Mutating a helical minibinder against a C-type lectin domain family 2 member F-like protein

The starting design is a 94-residue minibinder that lays two helices against a C-type lectin domain family 2 member F-like protein from Boreoeutheria. Every structure here is modelled, and every verdict on binding comes from a score computed for that model, with nothing measured.

Target sequence: MLVIGLSVALLVTELVTENRMYPSYPGNWVGLGNKCFYFSEDTSNWTFSQTFCASLEASLAQFASMEELKFLLRYKGSSDHWVGLNRESPHHTWKWADNNEYNASFTIRGSGECAYLIENGISSAGIYKKMKWICSKPCSYIQKCKIT

Starting binder: HQRQQRQQRRQRQLRELLHMERVYRRAMRMLKQQLKDSKRAKRNDLRNNAGNSDKERELRRKYKKIIDAIKEAIERTKRLQRRNRRRIRRARQQ

Modelled complex:
């Protein structure tokens, strides 16, 4: 009985950690699945935003699924935020800022070189535009899961 | 009890500010390297396209955007670093 109860509790904890738990980190980091996201309080151009994320051992935000995109759109609130998609020109394909291959088919509006999140989707602008930004990195949410 | 909790919060705040100081120092080093690399890339691309006026103009516009954005990012990093150092001083005085 006791051993069976512990096994179920460990399984539920692992499932909750994978799906719903947010690790506790310094600053504005929040977790979703295997990723942690940092939402800036300041605004800047895309170059600063990418470099800031890199200096945190992260990248401008990457998202691979509609679920991740919807989370970011909801959590960011009303402010526009840089994410980690860029291209050399409107004639080039999109790439992640850390050179990972972009395989998603999310619609990105506009003719800019750098992507950002708007209220209900993804748009693009030139590198100079100043807005908030989102960083992402892999995180170990199992070791940092809060027991409430 | 409340005094220990306040000291713990102050120590966490100070650790976060000191971490951010290291982040800004690393960002500054990376931006200065990006500036050097971009200037070198500009020189190489212009050399490889010498005599093609349309391509040279295109390349100069491209690198102006990139280099100006890096210079602005350097200035932003300096401002944020100054603000963070003020916060560190205030946290140490508490």
């Amino acid at each position: 009985m006791l051993v069976i109860g512990l096994s179920v509790a460990l399984l539920v904890t692992e499932l909750v950690t994978e799906n719903r738990m947010y690790p506790s980190y310094p600053g504005n980091w929040v977790g979703l699945g295997n990723k942690c996201f940092y939402f800036s309080e300041d605004t800047s151009n895309w170059t600063f935003s990418q470099t800031f994320c890199a200096s945190l051992e992260a990248s401008l935000a990457q998202f691979a699924s509609m679920e991740e995109l919807k989370f970011l759109l909801r959590y960011k609130g009303s402010s526009d935020h840089w994410v980690g998609l860029n291209r050399e020109s409107p004639h080039h394909t999109w790439k992640w800022a850390d050179n990972n291959e972009y395989n998603a088919s999310f619609t990105i509006r506009g003719s800019g070189e750098c992507a950002y999140l708007i209220e209900n989707g993804i748009s693009s602008a030139g590198i100079y535009k100043k807005m908030k930004w989102i960083c992402s990195k892999p995180c170990s949410y199992i070791q940092k899961c809060k027991i409430t | 009890h409340q005094r220990q909790q306040r000291q713990q919060r102050r120590q966490r705040q100070l650790r976060e500010l000191l971490h951010m100081e290291r982040v800004y120092r690393r960002a500054m080093r990376m931006l200065k390297q990006q500036l050097k690399d971009s200037k070198r890339a500009k020189r190489n691309d212009l050399r490889n396209n010498a005599g093609n006026s349309d391509k040279e103009r295109e390349l100069r516009r491209k690198y102006k955007k990139i280099i100006d954005a890096i210079k602005e990012a350097i200035e932003r990093t300096k401002r944020l670093q100054r603000r963070n150092r003020r916060r560190i001083r205030r946290a140490r005085q508490q």

The site centres on a target helix running through Thr47, Phe48, Thr51, Phe52, Ala54, Ser55 and Leu56. From the binder's first helix, Met20, Val23 and Tyr24 gather around the target's Phe52, and Val23 also reaches Leu56. Further along, binder Met30, Leu31 and Gln34 meet target Thr51, the glutamine through a hydrogen bond. Binder Arg26 lies against target Ser55 and forms a salt bridge with Glu57.

The binder's second helix covers the target's Phe48 with Ala73, Arg76 and Leu80, while Lys65, Asp68 and Ala69 sit by the target loop carrying Ile127 and Tyr128. This helix also makes three salt bridges: binder Lys65, Glu72 and Arg83 pair with target Glu113, Lys130 and Asp42, respectively. Each variant below is compared with its parent, meaning the best design up to that point.

1. I74M is inferior to the starting design by the score. Binder position 74 is in the second helix, and neither isoleucine nor methionine keeps up any contact with the target, so the contacts don't explain the drop. A flexible, unbranched side chain might support the binder's own fold less well, but that is a guess. Ile74 stays.

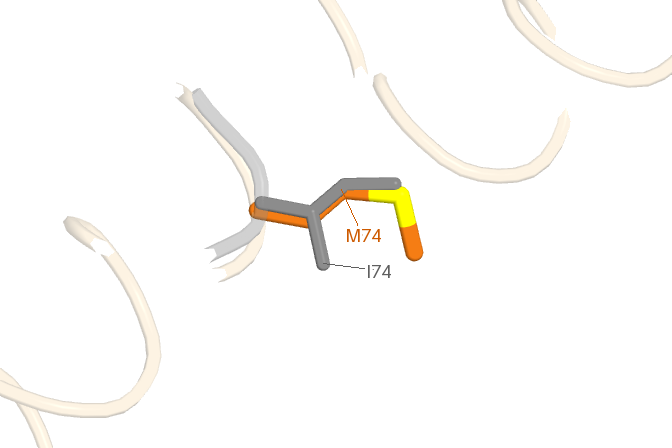
The I74M site, with no target residue near enough to draw; in the close-ups the old side chain is gray, the new one orange and target residues blue. Throughout, dashed lines are the polar contacts of just the one model drawn; the text counts only contacts that most of the models share.

2. E72N is expected to hurt binding. In the parent, Glu72 reaches from the binder's second helix to form a salt bridge with the target's Lys130. Asparagine is shorter and neutral, and it manages only a graze of target Asn45. The likely cost is the lost charge pair, since a lysine at the rim of a site is well served by an acid long enough to reach it. The glutamate is kept.

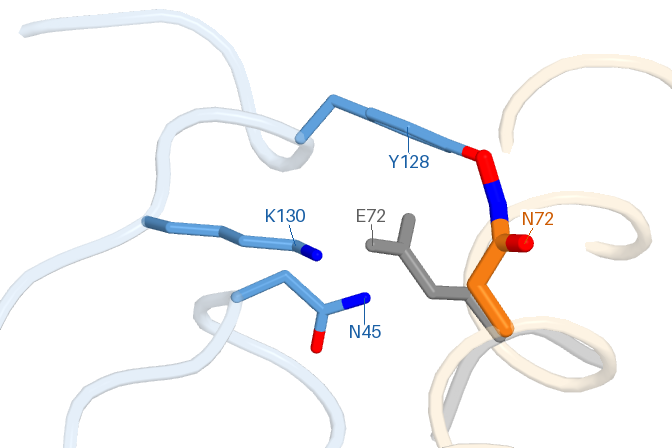
E72N shown with the target's Asn45, Tyr128 and Lys130.

3. With A73G, the variant is far inferior by the score. The methyl group of binder Ala73 rests on the target's Phe48, whereas glycine hardly reaches the ring. Contacts shift elsewhere too: binder Val23 loses target Phe52, Ala69 loses target Ile127, and Lys65 loses its salt bridge to target Glu113. Two new hydrogen bonds, from binder Arg26 to the target's Ser55 backbone and from binder Glu72 to target Asn45, evidently don't compensate. I read this as the methyl helping to seat the binder, though glycine's tendency to loosen a helix may contribute. The mutation is dropped.

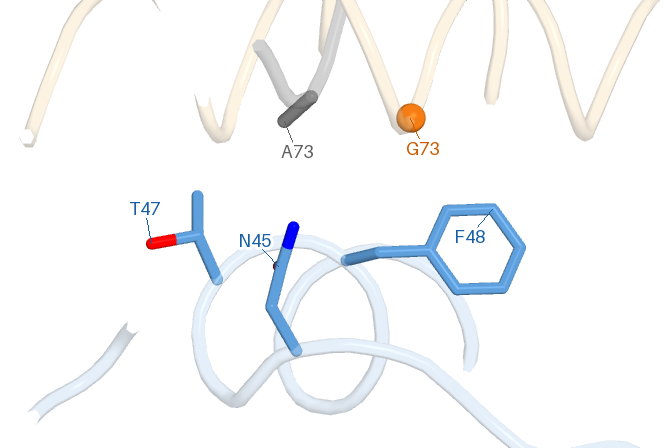
A73G beside target residues Asn45, Thr47 and Phe48.

4. A69G is expected to hurt a great deal. Binder Ala69, one helical turn before position 73, makes a backbone hydrogen bond to the target's Asn45 and a nonpolar contact with Ile127. Glycine keeps the hydrogen bond, which needs no side chain, but gives up the Ile127 contact. The backbone bond alone therefore seems insufficient, and the methyl probably matters for filling space, stiffening the helix or both. The starting design remains the parent.

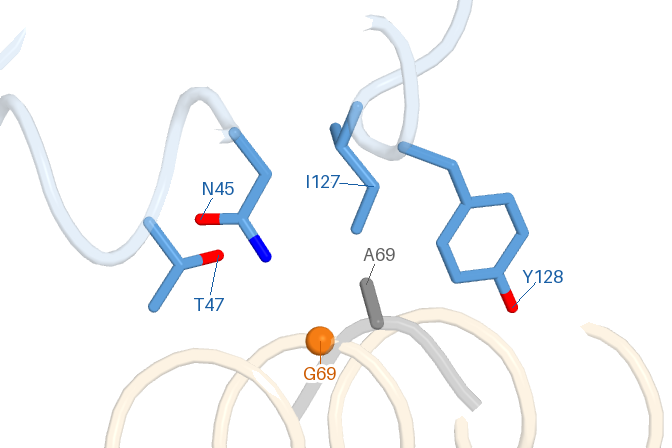
A69G among the target's Asn45, Thr47, Ile127 and Tyr128.

5. Q34V and A73L together are far inferior by the score. The parent uses Gln34, in its first helix, to hydrogen bond with target Thr51, and Ala73 to touch target Phe48. The variant cannot be placed on the target with confidence, so there are no new contacts to read. Valine's side chain cannot make that hydrogen bond, and leucine may be too bulky where the helix passes so close to Phe48. Either could be responsible, and neither is carried forward.

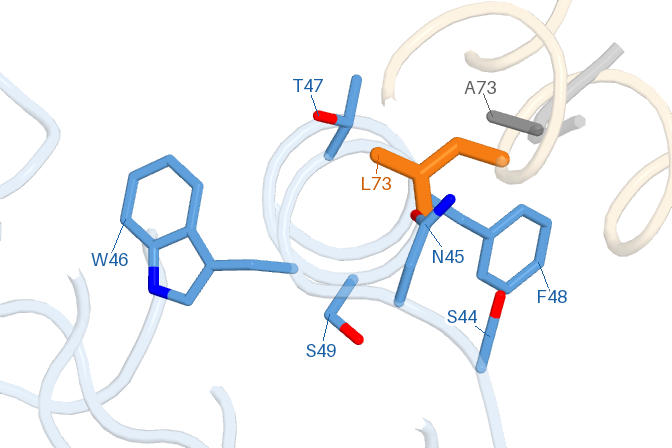
A73L overlaid on the parent's pose, with target residues Ser44 through Ser49.

6. The pair H19M and D54A is expected to help. Binder His19, in the first helix, only brushes the target's Leu56, and Met19 makes an equally faint contact with target Pro26. Position 54, in the binder's second helix, has no lasting contact as either aspartate or alanine. These contacts do little to explain the gain. Methionine may suit the nonpolar edge of the site, and alanine generally favors a helix more than aspartate does, but the two effects can't be separated here. Both mutations go into the new parent.

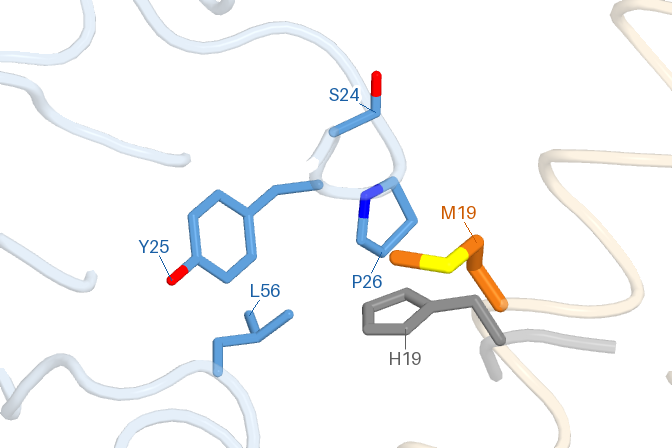
H19M near the target's Ser24, Tyr25, Pro26 and Leu56.

7. By the score, A69N is far inferior to the new parent. In this parent, binder Ala69 touches both Ile127 and Tyr128 of the target and still has its backbone hydrogen bond to Asn45. Asparagine keeps the two side-chain contacts but loses the hydrogen bond. Binder Asp68 also comes away from target Tyr128, and a salt bridge that this parent makes between binder Lys62 and target Glu88 disappears. A larger, polar group plausibly nudges the helix out of position. Together with the glycine result, this suggests a close fit around one methyl, and alanine is retained.

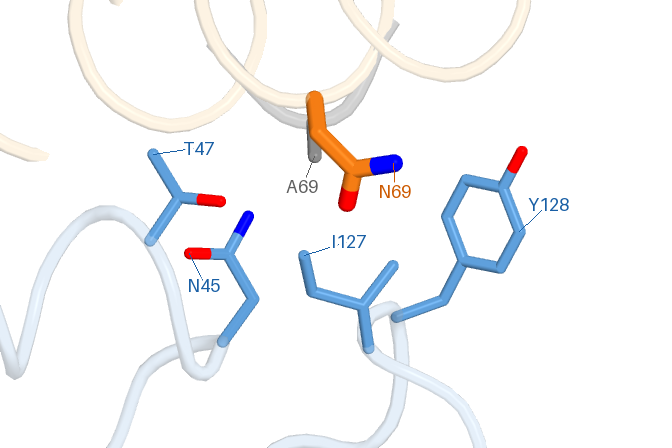
A69N with target residues Asn45, Thr47, Ile127 and Tyr128.

8. A73G, now made in the parent carrying Met19 and Ala54, is expected to hurt badly. The binder's alanine contact with target Phe48 gives way to glancing contacts between glycine and the target's Asn45 and Phe48, and the bridge from binder Lys62 to target Glu88 is lost. The distant changes differ from those in variant 3, while the weakened Phe48 contact is common to both. That strengthens the inference that the local change is what matters, so Ala73 stays.

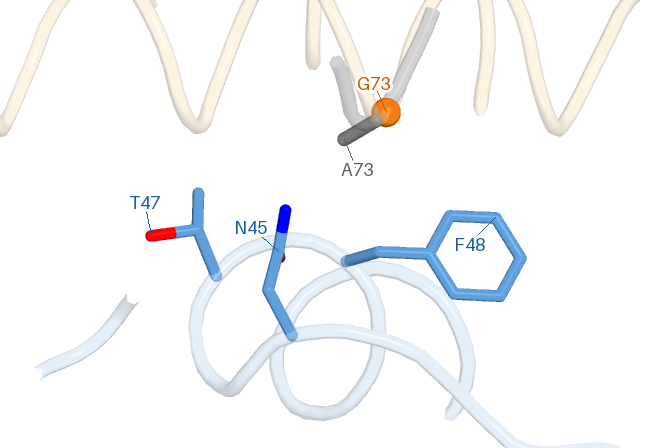
A73G in this parent, drawn with the target's Asn45, Thr47 and Phe48.

9. V23E comes out far inferior by the score. Binder Val23 nestles against the target's Phe52 and Leu56, within the hydrophobic cluster made by the first helix. With glutamate there, the modelling settles on no reliable binding arrangement. A carboxylate is costly to pull out of water, and neither of those target side chains can offer it a charge or a conventional hydrogen bond, which is the probable reason. The parent keeps its valine.

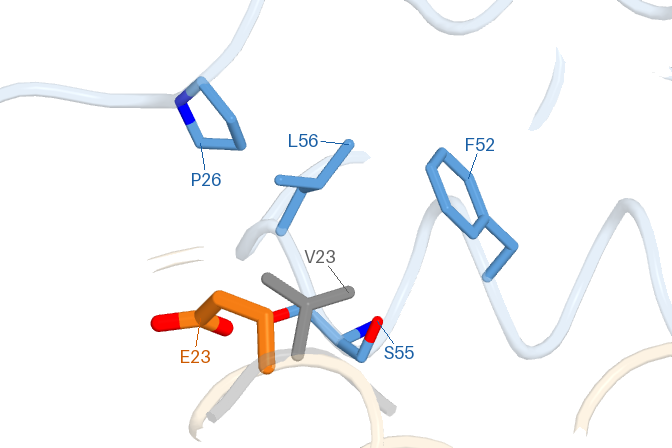
V23E superimposed on the parent's pose, with target Pro26, Phe52, Ser55 and Leu56.

10. Combining Y24M with A69M is expected to hurt severely. Binder Tyr24 normally lies against the target's Phe52, and Ala69 fits beside target Asn45, Ile127 and Tyr128. The variant's position on the target is too uncertain to assign contacts. Methionine at 24 removes an aromatic partner for Phe52, and at 69 it puts a long chain where a methyl sat. Crowding at 69 would agree with the asparagine result, but this pair doesn't establish how much Tyr24 matters. Both mutations are discarded.

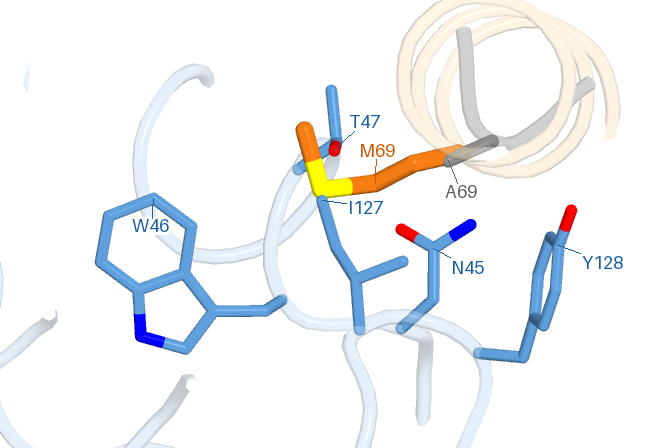
A69M placed on the parent's pose, with the target's Asn45, Trp46, Thr47, Ile127 and Tyr128.

11. The single mutation I70F is far inferior by the score. Binder Ile70, in the second helix, only skims the target's Thr47, yet the phenylalanine variant has no dependable docked model. So light a contact hardly accounts for so large an effect. Position 70 lies between the close-fitting alanines at 69 and 73, and a different shape here might disturb either their approach to the target or the packing between the binder's helices. Ile70 is left in place.

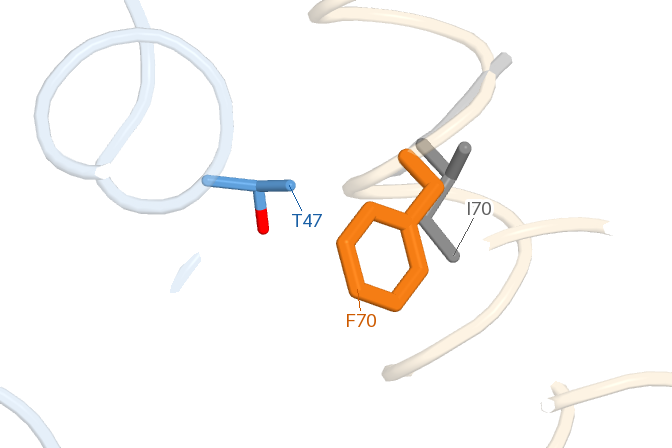
I70F laid over the parent's pose, next to target Thr47.

12. A69L with R83N is expected to do substantial harm to binding. The first mutation enlarges the binder's alanine beside target Ile127 and Tyr128. The second removes the arginine, further along the same helix, that pairs with the target's Asp42. No trustworthy complex emerges, and the blame can't be divided between possible crowding and the loss of that charge. Still, neither variant with a larger hydrophobic residue at 69 gives any sign that there is room for one. The parent is unchanged.

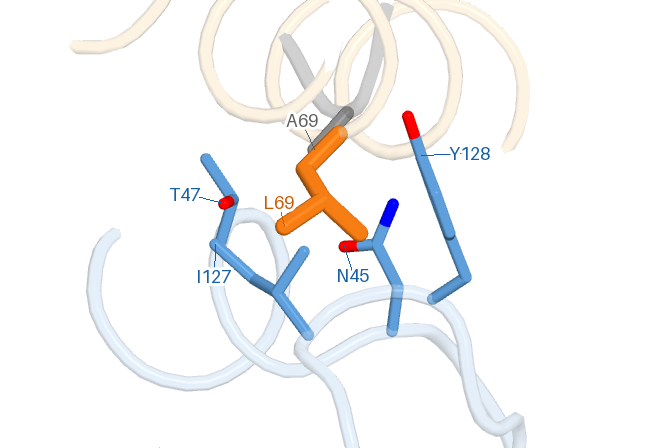
A69L overlaid on the parent's pose, among target Asn45, Thr47, Ile127 and Tyr128.

13. The score rates M30R plus L80Q as far inferior. In the parent, binder Met30 stretches over the target's Thr51, Ala54 and Ser55, while binder Leu80 helps cover target Phe48. The modelling leaves it unclear where the variant would sit. Each helix trades a nonpolar contact residue for a charged or polar one, which presumably makes its face harder to bury, although one of the two could account for the whole loss. Met30 and Leu80 both remain.

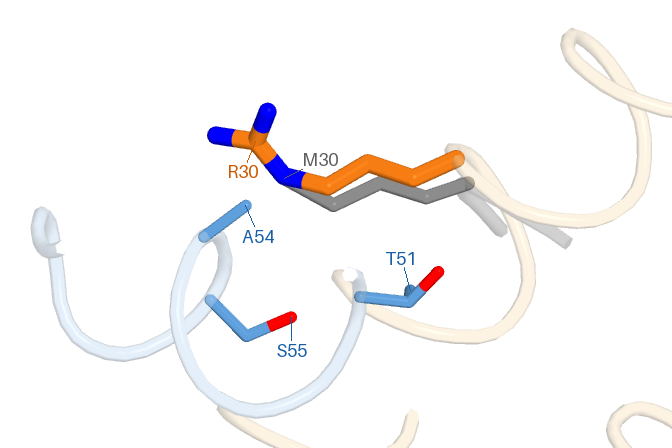
M30R with the target's Thr51, Ala54 and Ser55.

14. R26Y together with I70M is expected to hurt greatly. Binder Arg26 lies along target Ser55 and ends in a salt bridge to Glu57, while binder Ile70 has just its faint contact with target Thr47. The variant yields no convincing placement. Tyrosine cannot supply the positive charge, which makes it an obvious suspect. However, variant 11 shows that position 70 can be sensitive too, so the loss can't be pinned on the salt bridge. Neither mutation is adopted.

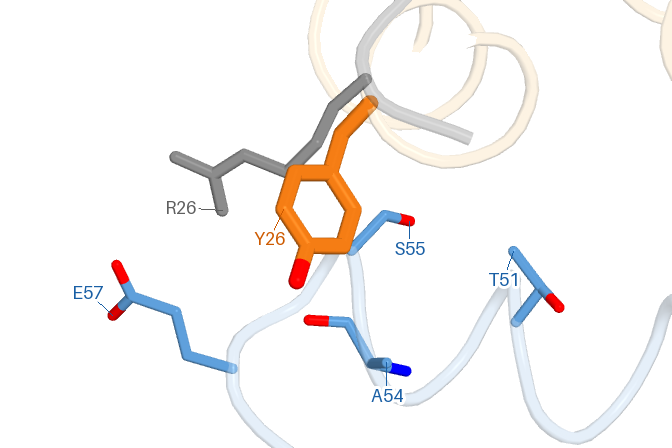
R26Y superimposed on the parent's pose, with target Thr51, Ala54, Ser55 and Glu57.

15. R76S is superior to the parent by the score. Binder Arg76 has a salt bridge to the target's Asp42, a hydrogen bond to the Thr43 backbone and a contact with Phe48. Serine keeps only the Phe48 contact, while binder Ala73, a turn away, gains one with target Thr47. Perhaps the smaller side chain lets the second helix settle more snugly against the target. Binder Arg83 still pairs with target Asp42, which may make a second arginine dispensable. Ser76 is carried forward.

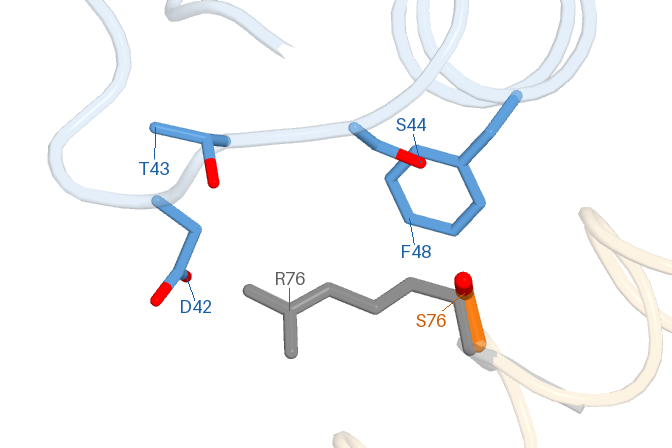
R76S alongside the target's Asp42, Thr43, Ser44 and Phe48.

The best design overall carries H19M, D54A and R76S. It is far superior to the start by the score, and its interface is predicted with confidence. In this model, binder Met19 rests against the target's Tyr25, and binder Met20 touches target Pro26 as well as Phe52.

Final binder: HQRQQRQQRRQRQLRELLMMERVYRRAMRMLKQQLKDSKRAKRNDLRNNAGNSAKERELRRKYKKIIDAIKEAIESTKRLQRRNRRRIRRARQQ

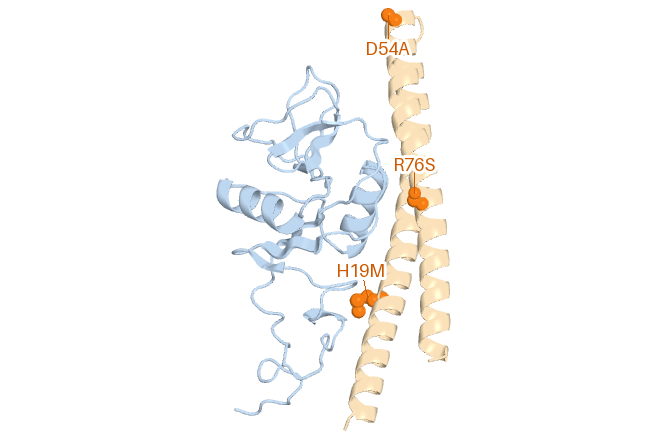
The whole final complex, with the target in pale blue, the binder in pale orange and the side chains that differ from the start as orange spheres.

For this target, the predictions favor nonpolar cover over Phe48 and Phe52, with small side chains where the binder's second helix comes closest. That means alanine at binder position 69, by the target's Asn45, Ile127 and Tyr128, and at 73, by Thr47 and Phe48. Glycine is expected to hurt badly at both, as is asparagine at 69, and bulkier hydrophobic residues lose too, though only tested in pairs. At binder position 76, serine is favored over arginine despite making fewer polar contacts.

On the first helix, the predictions favor hydrophobic Val23 against the target's Phe52 and Leu56, and disfavor an acid there. Binder Met20, Tyr24, Met30, Leu31 and Leu80 complete the modelled nonpolar face, although none is tested alone. Met19 and Ala54 are favored as a pair. Binder Ile70 and Ile74 look best left as they are, despite having little or no contact with the target.

Around the rim, the predictions favor an acid at binder position 72 for the target's Lys130. The best model also keeps binder Arg26, Lys65 and Arg83 opposite target Glu57, Glu113 and Asp42, plus the hydrogen bond from binder Gln34 to target Thr51, though their individual worth is unresolved.